# Reading the interface of a minibinder against a bacterial oxidoreductase

We began with a 78-residue minibinder that laid two helices against a mostly helical face of its target, an oxidoreductase, or possibly one domain of it, from a candidate division KSB1 bacterium. All the structures and outcomes we'll discuss were computed, not measured.

Target: MISKSSSSMTLRQLEKNAKAFFDSGYNCAESILTAILEAFAEEIPRDVPRSASAFGGGIGGSHDGPCGALSGGVIAIGYLLGRAQPGENLAAAKAIAAKFQQRHNDFYGTTNCRELLDKFGSQEDDRKCQEMVGKMAGVLARLLQDHGLKMRR

Starting binder: MTLEEILERYEKVYDRADENENLPEEARSEVFDLVFDLETAVPKYNEGDEDYSLERIEAILLEAERKLDEFEEEEAAQ

The two are predicted to dock like this:
């Protein structure tokens, strides 16, 4: 018997995928951006991980500036809900990005890379950063779903 | 309830809400808001924040479980 089914990725699988990207050598920003776009976008342009590459370790590995999980997620929001030119509606992208930043801050107490690393202390193979990448990917996916987006895969 | 027991049941709540394709979007959103609250509260409890007692964390868990139980009963009844 041939079964017809429609299935989408679970939040757990998306979180796992984001952590796997990080473990494979992507930075925090690249990892969350790629995981979210693989789940929600119809197709992923070749340049997508590149748009996040200069973030991570804050900005440019400096550990100053925003957490890569935040900056990479904000890039993903822009891709999914942003605009191509002035005049087009940006309200949803801005609202979700603001909420995403608030959820990151609520969970970790700060969105700043250096402050997060200070709170984490020593970590073997960046394990606390990896867990944060996965958790924040799940948080962003929940926010996108609450807005009405569906995971395509 | 101990924190360890709460965390075990939290994982199951997360999975139940995540995996049930029949859960209406509003119900899913309400359960995941509670999941987020619990995920926020546990680290704060561990840090000694007096606003985040085990009793408060347990209450969040039980409410999330209650919401899921109600929906699953409705789903079974059609």
């Amino acid at each position: 018997m041939i079964s017809k089914s429609s299935s989408s990725m679970t939040l757990r699988q998306l979180e796992k995928n984001a952590k796997a990207f990080f473990d494979s050598g992507y930075n925090c920003a690249e990892s969350i951006l790629t995981a979210i776009l693989e789940a929600f976008a119809e197709e992923i342009p070749r340049d997508v991980p590149r748009s996040a590459s200069a973030f991570g370790g804050g900005i440019g590995g400096s550990h100053d500036g925003p957490c890569g999980a935040l900056s990479g997620g904000v890039i993903a929001i822009g891709y999914l809900l942003g605009r191509a030119q002035p005049g087009e509606n940006l309200a949803a992208a801005k609202a979700i990005a603001a909420k995403f930043q608030q959820r990151h801050n609520d969970f970790y107490g700060t969105t700043n890379c250096r402050e997060l690393l200070d709170k984490f202390g020593s970590q073997e193979d960046d394990r606390k950063c990896q867990e944060m990448v996965g958790k924040m990917a799940g948080v962003l996916a929940r926010l996108l779903q609450d807005h009405g987006l569906k995971m395509r895969r | 309830m101990t924190l360890e027991e709460i965390l075990e049941r939290y994982e199951k709540v997360y999975d139940r809400a995540d995996e049930n394709e029949n859960l209406p979007e509003e119900a899913r959103s309400e359960v995941f808001d509670l999941v987020f609250d619990l995920e926020t509260a546990v680290p704060k409890y561990n840090e000694g924040d007096e606003d985040y007692s085990l009793e408060r964390i347990e209450a969040i868990l039980l409410e999330a479980e209650r919401k899921l139980d109600e929906f699953e009963e409705e789903e079974a009844a059609q």

On the binder's first helix, Glu11 and Asp15 formed salt bridges with target Arg12, Tyr14 rested against Leu11 and Arg12, and Asp18 hydrogen-bonded to their backbone. On its second, Phe32, Phe36 and Glu39 covered a patch including target Leu11, Arg103, Phe107 and Arg142. Each round was compared with the reference, the best design up to then.

## Round 1: E11R+D18E

Here E11R+D18E lowered predicted binding, and the pose changed. Binder position 11 traded its salt bridge with target Arg12 for contacts with Phe107 and Tyr108. The longer Glu18 left the backbone of target Leu11 and Arg12 and paired with Lys19. Either loss could have unseated the helix.

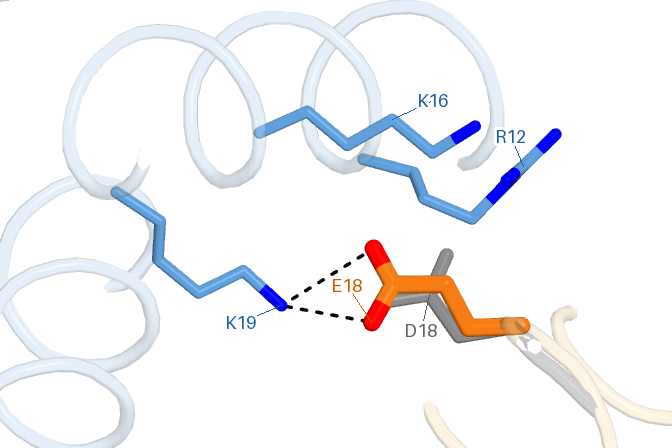
D18E near target Arg12, Lys16 and Lys19, the old binder overlaid on the new pose, with the old side chain gray, the new orange and target residues blue. These views use one predicted model apiece and draw its polar contacts as dashes; a bond that most other predictions lack is treated as absent in the text.

## Round 2: Y14M+T40Y

Given Y14M+T40Y, the model expected greatly diminished binding. Binder Tyr14 had covered target Leu11 and Arg12 and hydrogen-bonded to Glu15; methionine, with neither ring nor hydroxyl, lay against Arg142 instead. Tyr40 leaned on target Asp106, which threonine had only grazed, but binder Asp18 lost its bond to Arg12's backbone.

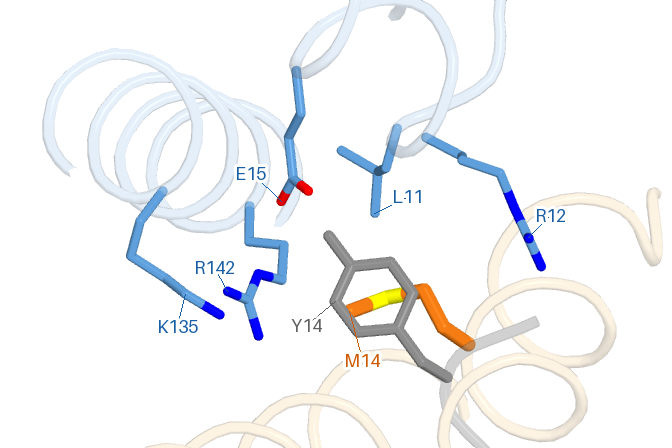
Y14M with target Leu11, Arg12, Glu15, Lys135 and Arg142.

## Round 3: E39I

Judged against the reference, E39I conferred much weaker predicted binding, and the model could not place the binder reliably. Binder Glu39 had touched target Phe107 and formed salt bridges with Lys135 and Arg142. Isoleucine carries no charge, and this design presumably depended on those pairings.

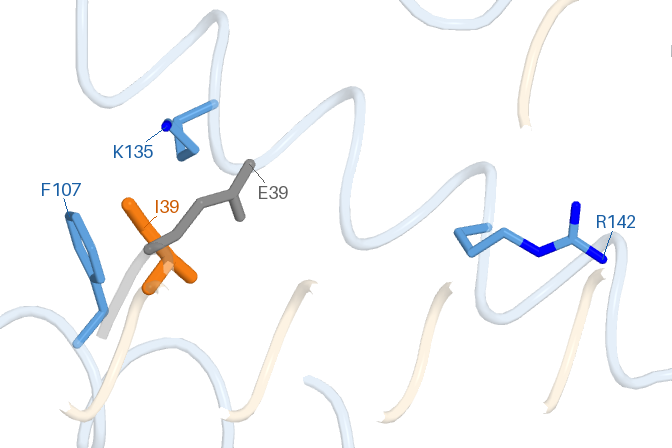
E39I with target Phe107, Lys135 and Arg142.

## Round 4: F36Q

The F36Q variant was predicted to bind less strongly, in a different pose. Binder Phe36 had lain against target Arg103 and Asp106, whereas glutamine only brushed Leu11 and Arg142. A broad ring seemed to suit this surface better than a flexible amide.

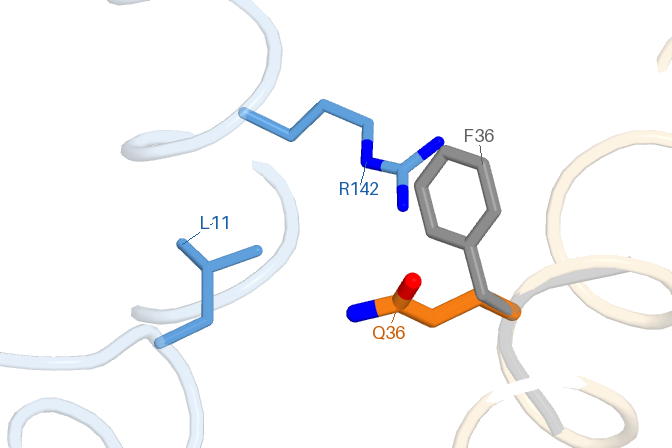
F36Q near target Leu11 and Arg142, with the old binder overlaid on the new pose.

## Round 5: Y10E+E39P

Here Y10E+E39P sharply lowered predicted binding, leaving no dependable pose. Binder Tyr10's hydrogen bond and Glu39's salt bridge had both engaged target Lys135, and both residues were replaced. Proline may also have distorted the second helix.

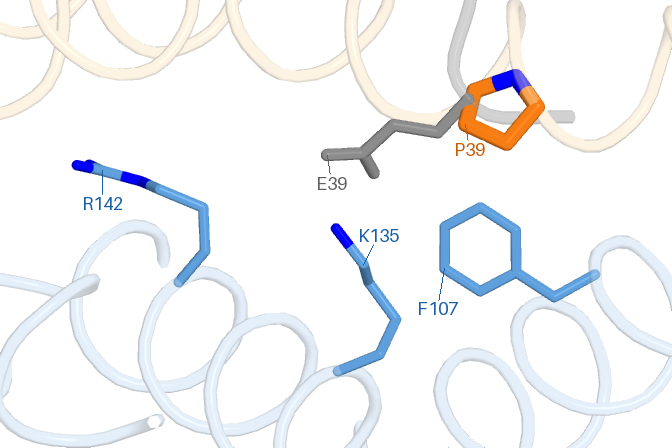
E39P with target Phe107, Lys135 and Arg142.

## Round 6: D15N+T40W

Given D15N+T40W, expected binding fell steeply and the pose became uncertain. Asparagine removed the charge that binder Asp15 had offered target Arg12. Tryptophan added bulk where Thr40 had skimmed target Asp106 and Phe107. Either could have been responsible.

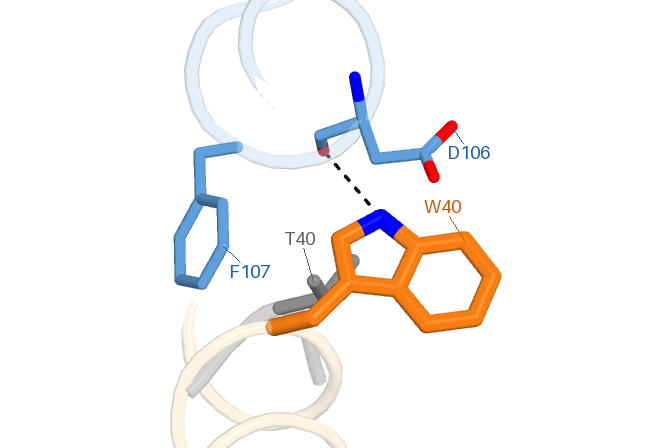
T40W with target Asp106 and Phe107.

## Round 7: E25Q+F36Y

Judged against the reference, E25Q+F36Y conferred improved predicted binding. Binder Tyr36 kept the ring's contacts with target Arg103 and Asp106, reached Phe107, and hydrogen-bonded to Asp106. Gln25 exchanged a salt bridge with target Lys150 for a hydrogen bond to Gln145's backbone. Elsewhere, binder Thr40 settled against Phe107, while Asp33 lost its salt bridge with Arg103. We couldn't divide the credit, and both mutations entered the reference.

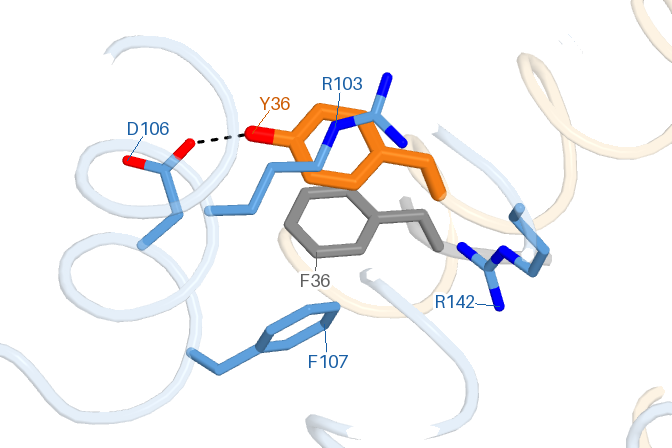
F36Y with target Arg103, Asp106, Phe107 and Arg142.

## Round 8: P43R

The P43R variant was predicted to bind more strongly. Binder Pro43 had made no lasting contact, but arginine hydrogen-bonded to the backbone of target Asp106 and Phe107 and lay against Tyr108. Backbone carbonyls near a helix end are natural partners for arginine, which plausibly explained the gain.

Binder Asp33 also regained target Arg103, while Tyr36 lost its hydrogen bond to Asp106 and Glu39 its salt bridge with Arg142. P43R was carried forward.

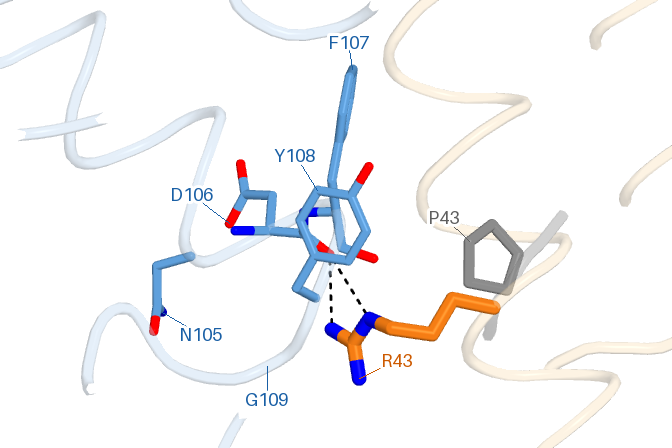
P43R with target Asn105, Asp106, Phe107, Tyr108 and Gly109.

## Round 9: Y10K+E39I

Here Y10K+E39I raised predicted binding, and the pair joined the reference. Neither tyrosine nor lysine at binder position 10 held a steady contact. Ile39 gave up the salt bridge with target Lys135 but stayed against Phe107, a fitting hydrophobic partner. Binder Asp33 gained a salt bridge with Arg142, Arg28 moved from that like-charged residue to Gln145, and Arg43 reached Gly109.

Remember that E39I alone had been very costly in the starting design. Perhaps the contacts acquired since had made glutamate's charge dispensable, although Y10K may also have contributed.

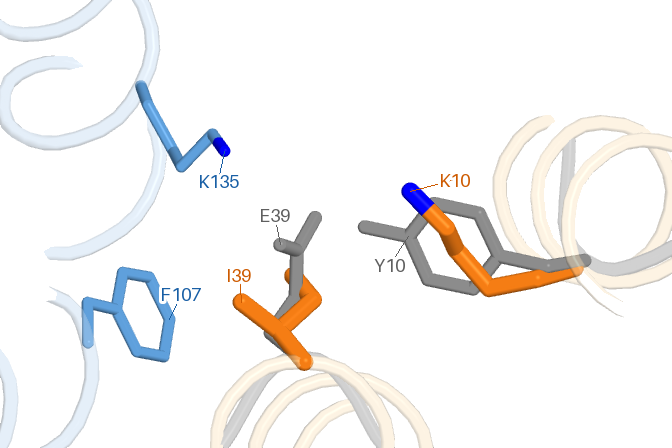
E39I and Y10K with target Phe107 and Lys135.

## Round 10: E21G+N22D

Given E21G+N22D, the model expected essentially unaltered binding, so the reference stayed. Both positions lay in a binder loop. Glu21 had only grazed target Ser7, Asn22 had no persistent partner, and neither replacement found one.

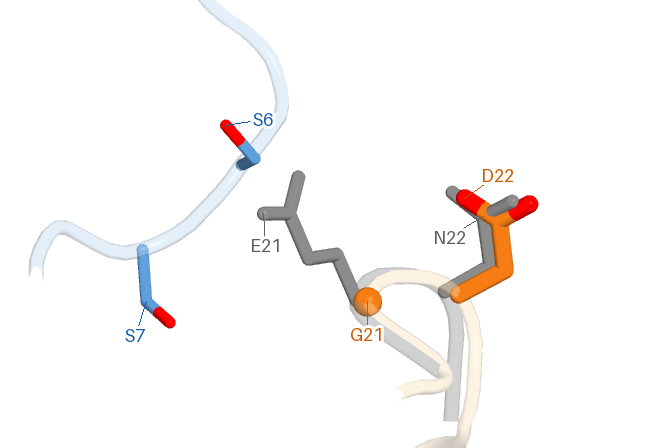
E21G and N22D with target Ser6 and Ser7.

## Round 11: D18W+Y36F

Judged against the reference, D18W+Y36F conferred far weaker predicted binding, with no reliable placement. Tryptophan could not reproduce binder Asp18's hydrogen bonds to the backbone of target Leu11 and Arg12. Tyr36, by then nestled among target Arg103, Phe107, Val139 and Arg142, lost only its hydroxyl. That made position 18 the likelier cause, though this round couldn't isolate it.

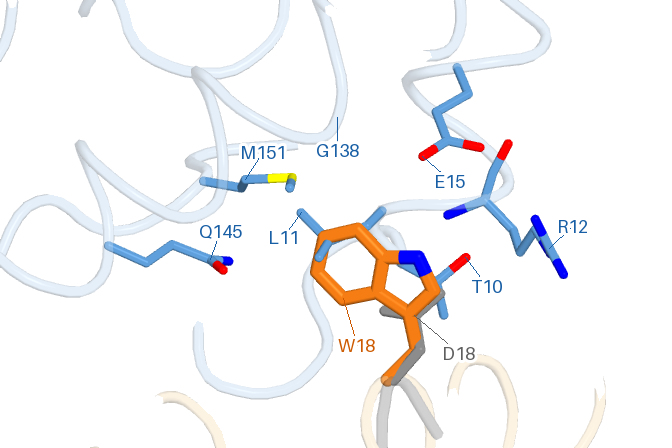
D18W overlaid on the earlier pose, near target Thr10, Leu11, Arg12 and Glu15.

## Round 12: E21G+P24S

The E21G+P24S variant was predicted to bind about as strongly, and was not kept. Neither new loop residue engaged the target steadily. Binder Gln25 let go of target Asp146, and Arg28 swung from Gln145 toward Arg142, apparently at little net cost.

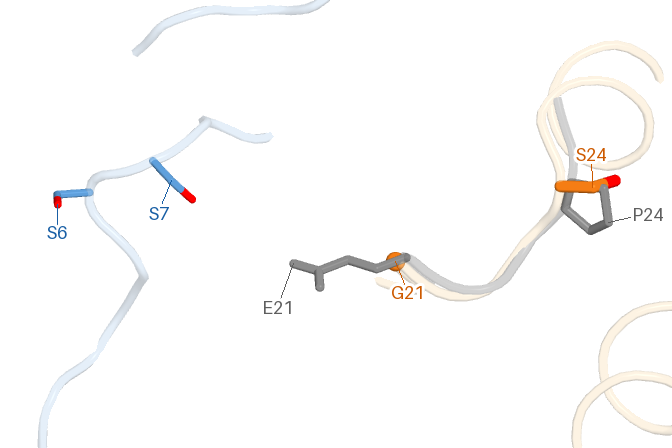
E21G and P24S with target Ser6 and Ser7.

## Round 13: D18V+E21R

Here D18V+E21R greatly lowered predicted binding, and no trustworthy pose emerged. Valine's side chain cannot accept the hydrogen bonds that binder Asp18 took from the target backbone. Arg21 reversed a charge at the fringe, near target Ser7, with an effect we couldn't separate.

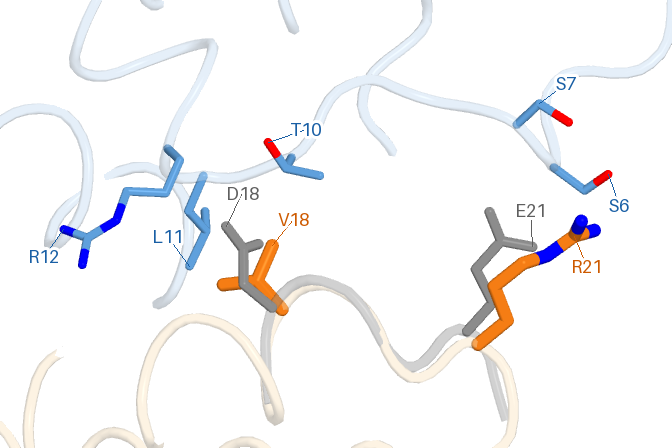
D18V and E21R overlaid on the earlier pose, with target Ser6, Ser7, Thr10, Leu11 and Arg12.

## Round 14: E21G

Given E21G alone, expected binding was about the same, and the reference stood. The faint touch on target Ser7 disappeared, and binder Glu11 gained a backbone hydrogen bond with Arg12. The Glu21 side chain seemed to contribute little.

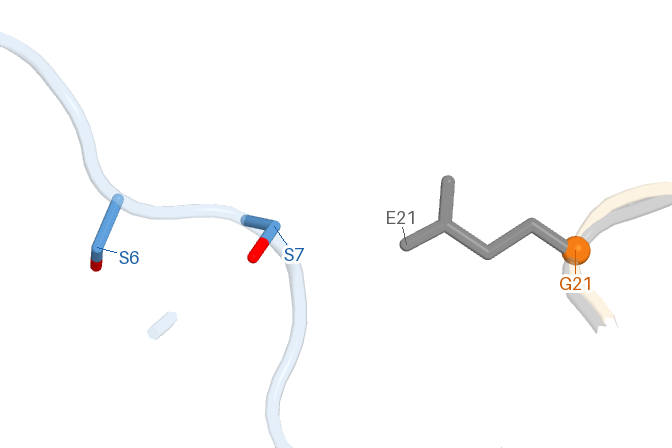
E21G with target Ser6 and Ser7.

## Round 15: D18S

Judged against the reference, D18S conferred greatly diminished predicted binding and left the pose unresolved. This time the loss belonged to binder position 18 alone. Serine can hydrogen-bond, but it is shorter and uncharged, and probably couldn't replace a carboxylate at the start of the target helix bearing Leu11 and Arg12.

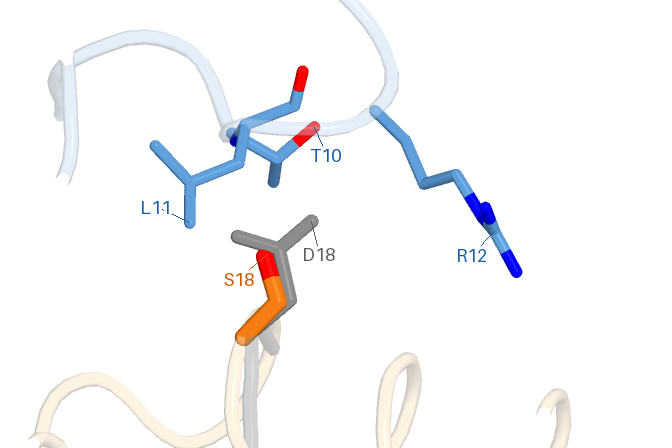
D18S overlaid on the earlier pose, with target Thr10, Leu11 and Arg12.

## Round 16: D18Y

The D18Y variant was predicted to bind far less strongly, again without a dependable pose. A large ring was no substitute for binder Asp18 against target Thr10, Leu11 and Arg12. Together with glutamate's departure from this site, that suggested a need for both aspartate's charge and its short reach.

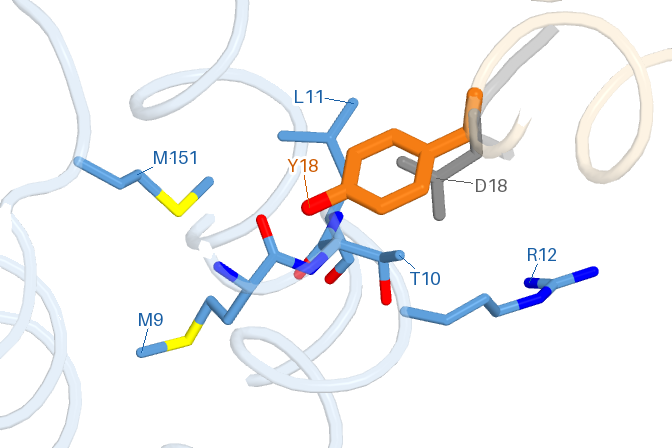
D18Y overlaid on the earlier pose, with target Met9, Thr10, Leu11, Arg12 and Met151.

## Round 17: E11R+D15Y

Here E11R+D15Y lowered predicted binding severely, and the model found no convincing placement. Binder Glu11 and Asp15 had both paired with target Arg12. The mutations removed both acids and introduced a positive charge, plausibly turning attraction into repulsion.

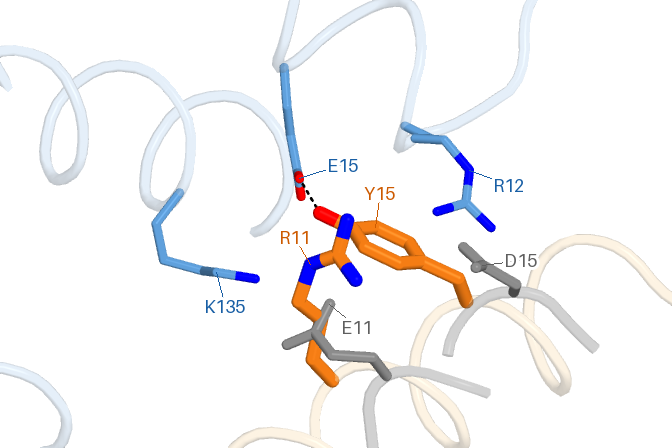
D15Y and E11R with target Arg12, Glu15 and Lys135.

## Round 18: D33Q

Given D33Q, the model expected much weaker binding and could not settle on a pose. Binder Asp33 had bridged target Arg103 and Arg142. Glutamine is longer and neutral, so these arginines probably lost an important countercharge.

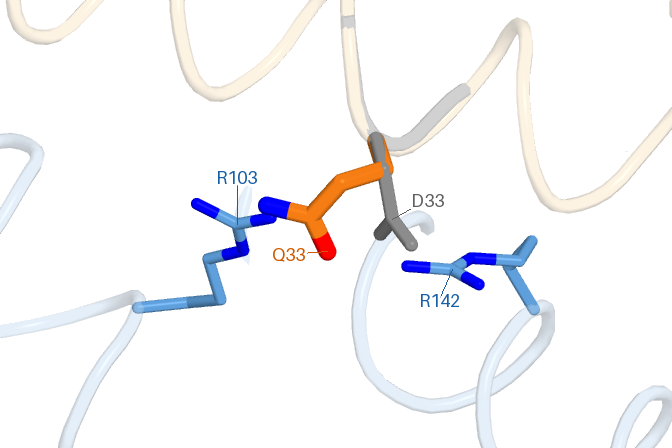
D33Q overlaid on the earlier pose, with target Arg103 and Arg142.

## The final design: Y10K+E25Q+F36Y+E39I+P43R

The best design was the reference from round 9. Its interface was modelled with confidence, and its predicted binding was far better than the starting design's.

Final binder: MTLEEILERKEKVYDRADENENLPQEARSEVFDLVYDLITAVRKYNEGDEDYSLERIEAILLEAERKLDEFEEEEAAQ

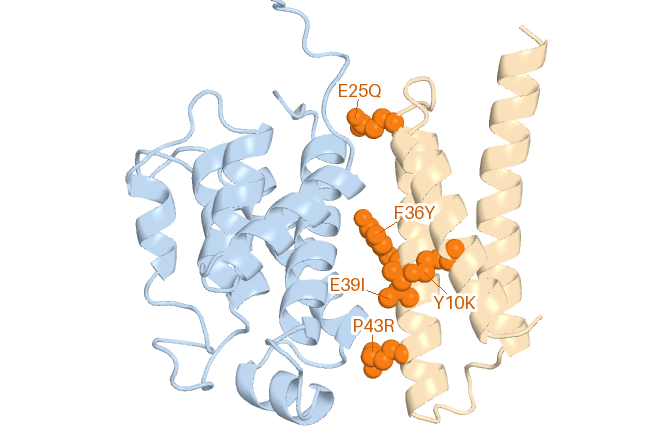
The final complex, with the target pale blue, the binder pale orange and side chains that differ from the start as orange spheres.

So what did this target want? On the binder's first helix, the predictions favored aspartate at 18 against the backbone of target Leu11 and Arg12. They also favored keeping Tyr14 and the acids at 11 and 15 around Arg12, though these were only changed in pairs of mutations.

On the second helix, they favored aspartate at 33 between target Arg103 and Arg142, an aromatic ring at 36, and arginine at 43 reaching the backbone of Asp106 and Phe107. Isoleucine at 39 suited target Phe107, but only in the later design, alongside Lys10. Binder Phe32, never varied, covered Leu11 and Arg142, while Gln25, Arg28 and Ser29 made polar contacts with Gln145 and Asp146.

The predictions argued against replacing Asp18, neutralizing the acids facing the target's arginines, or losing the ring at 36. Large rings at 40 appeared only in poorer pairs, and the loop mutations at 21, 22 and 24 offered no predicted gain.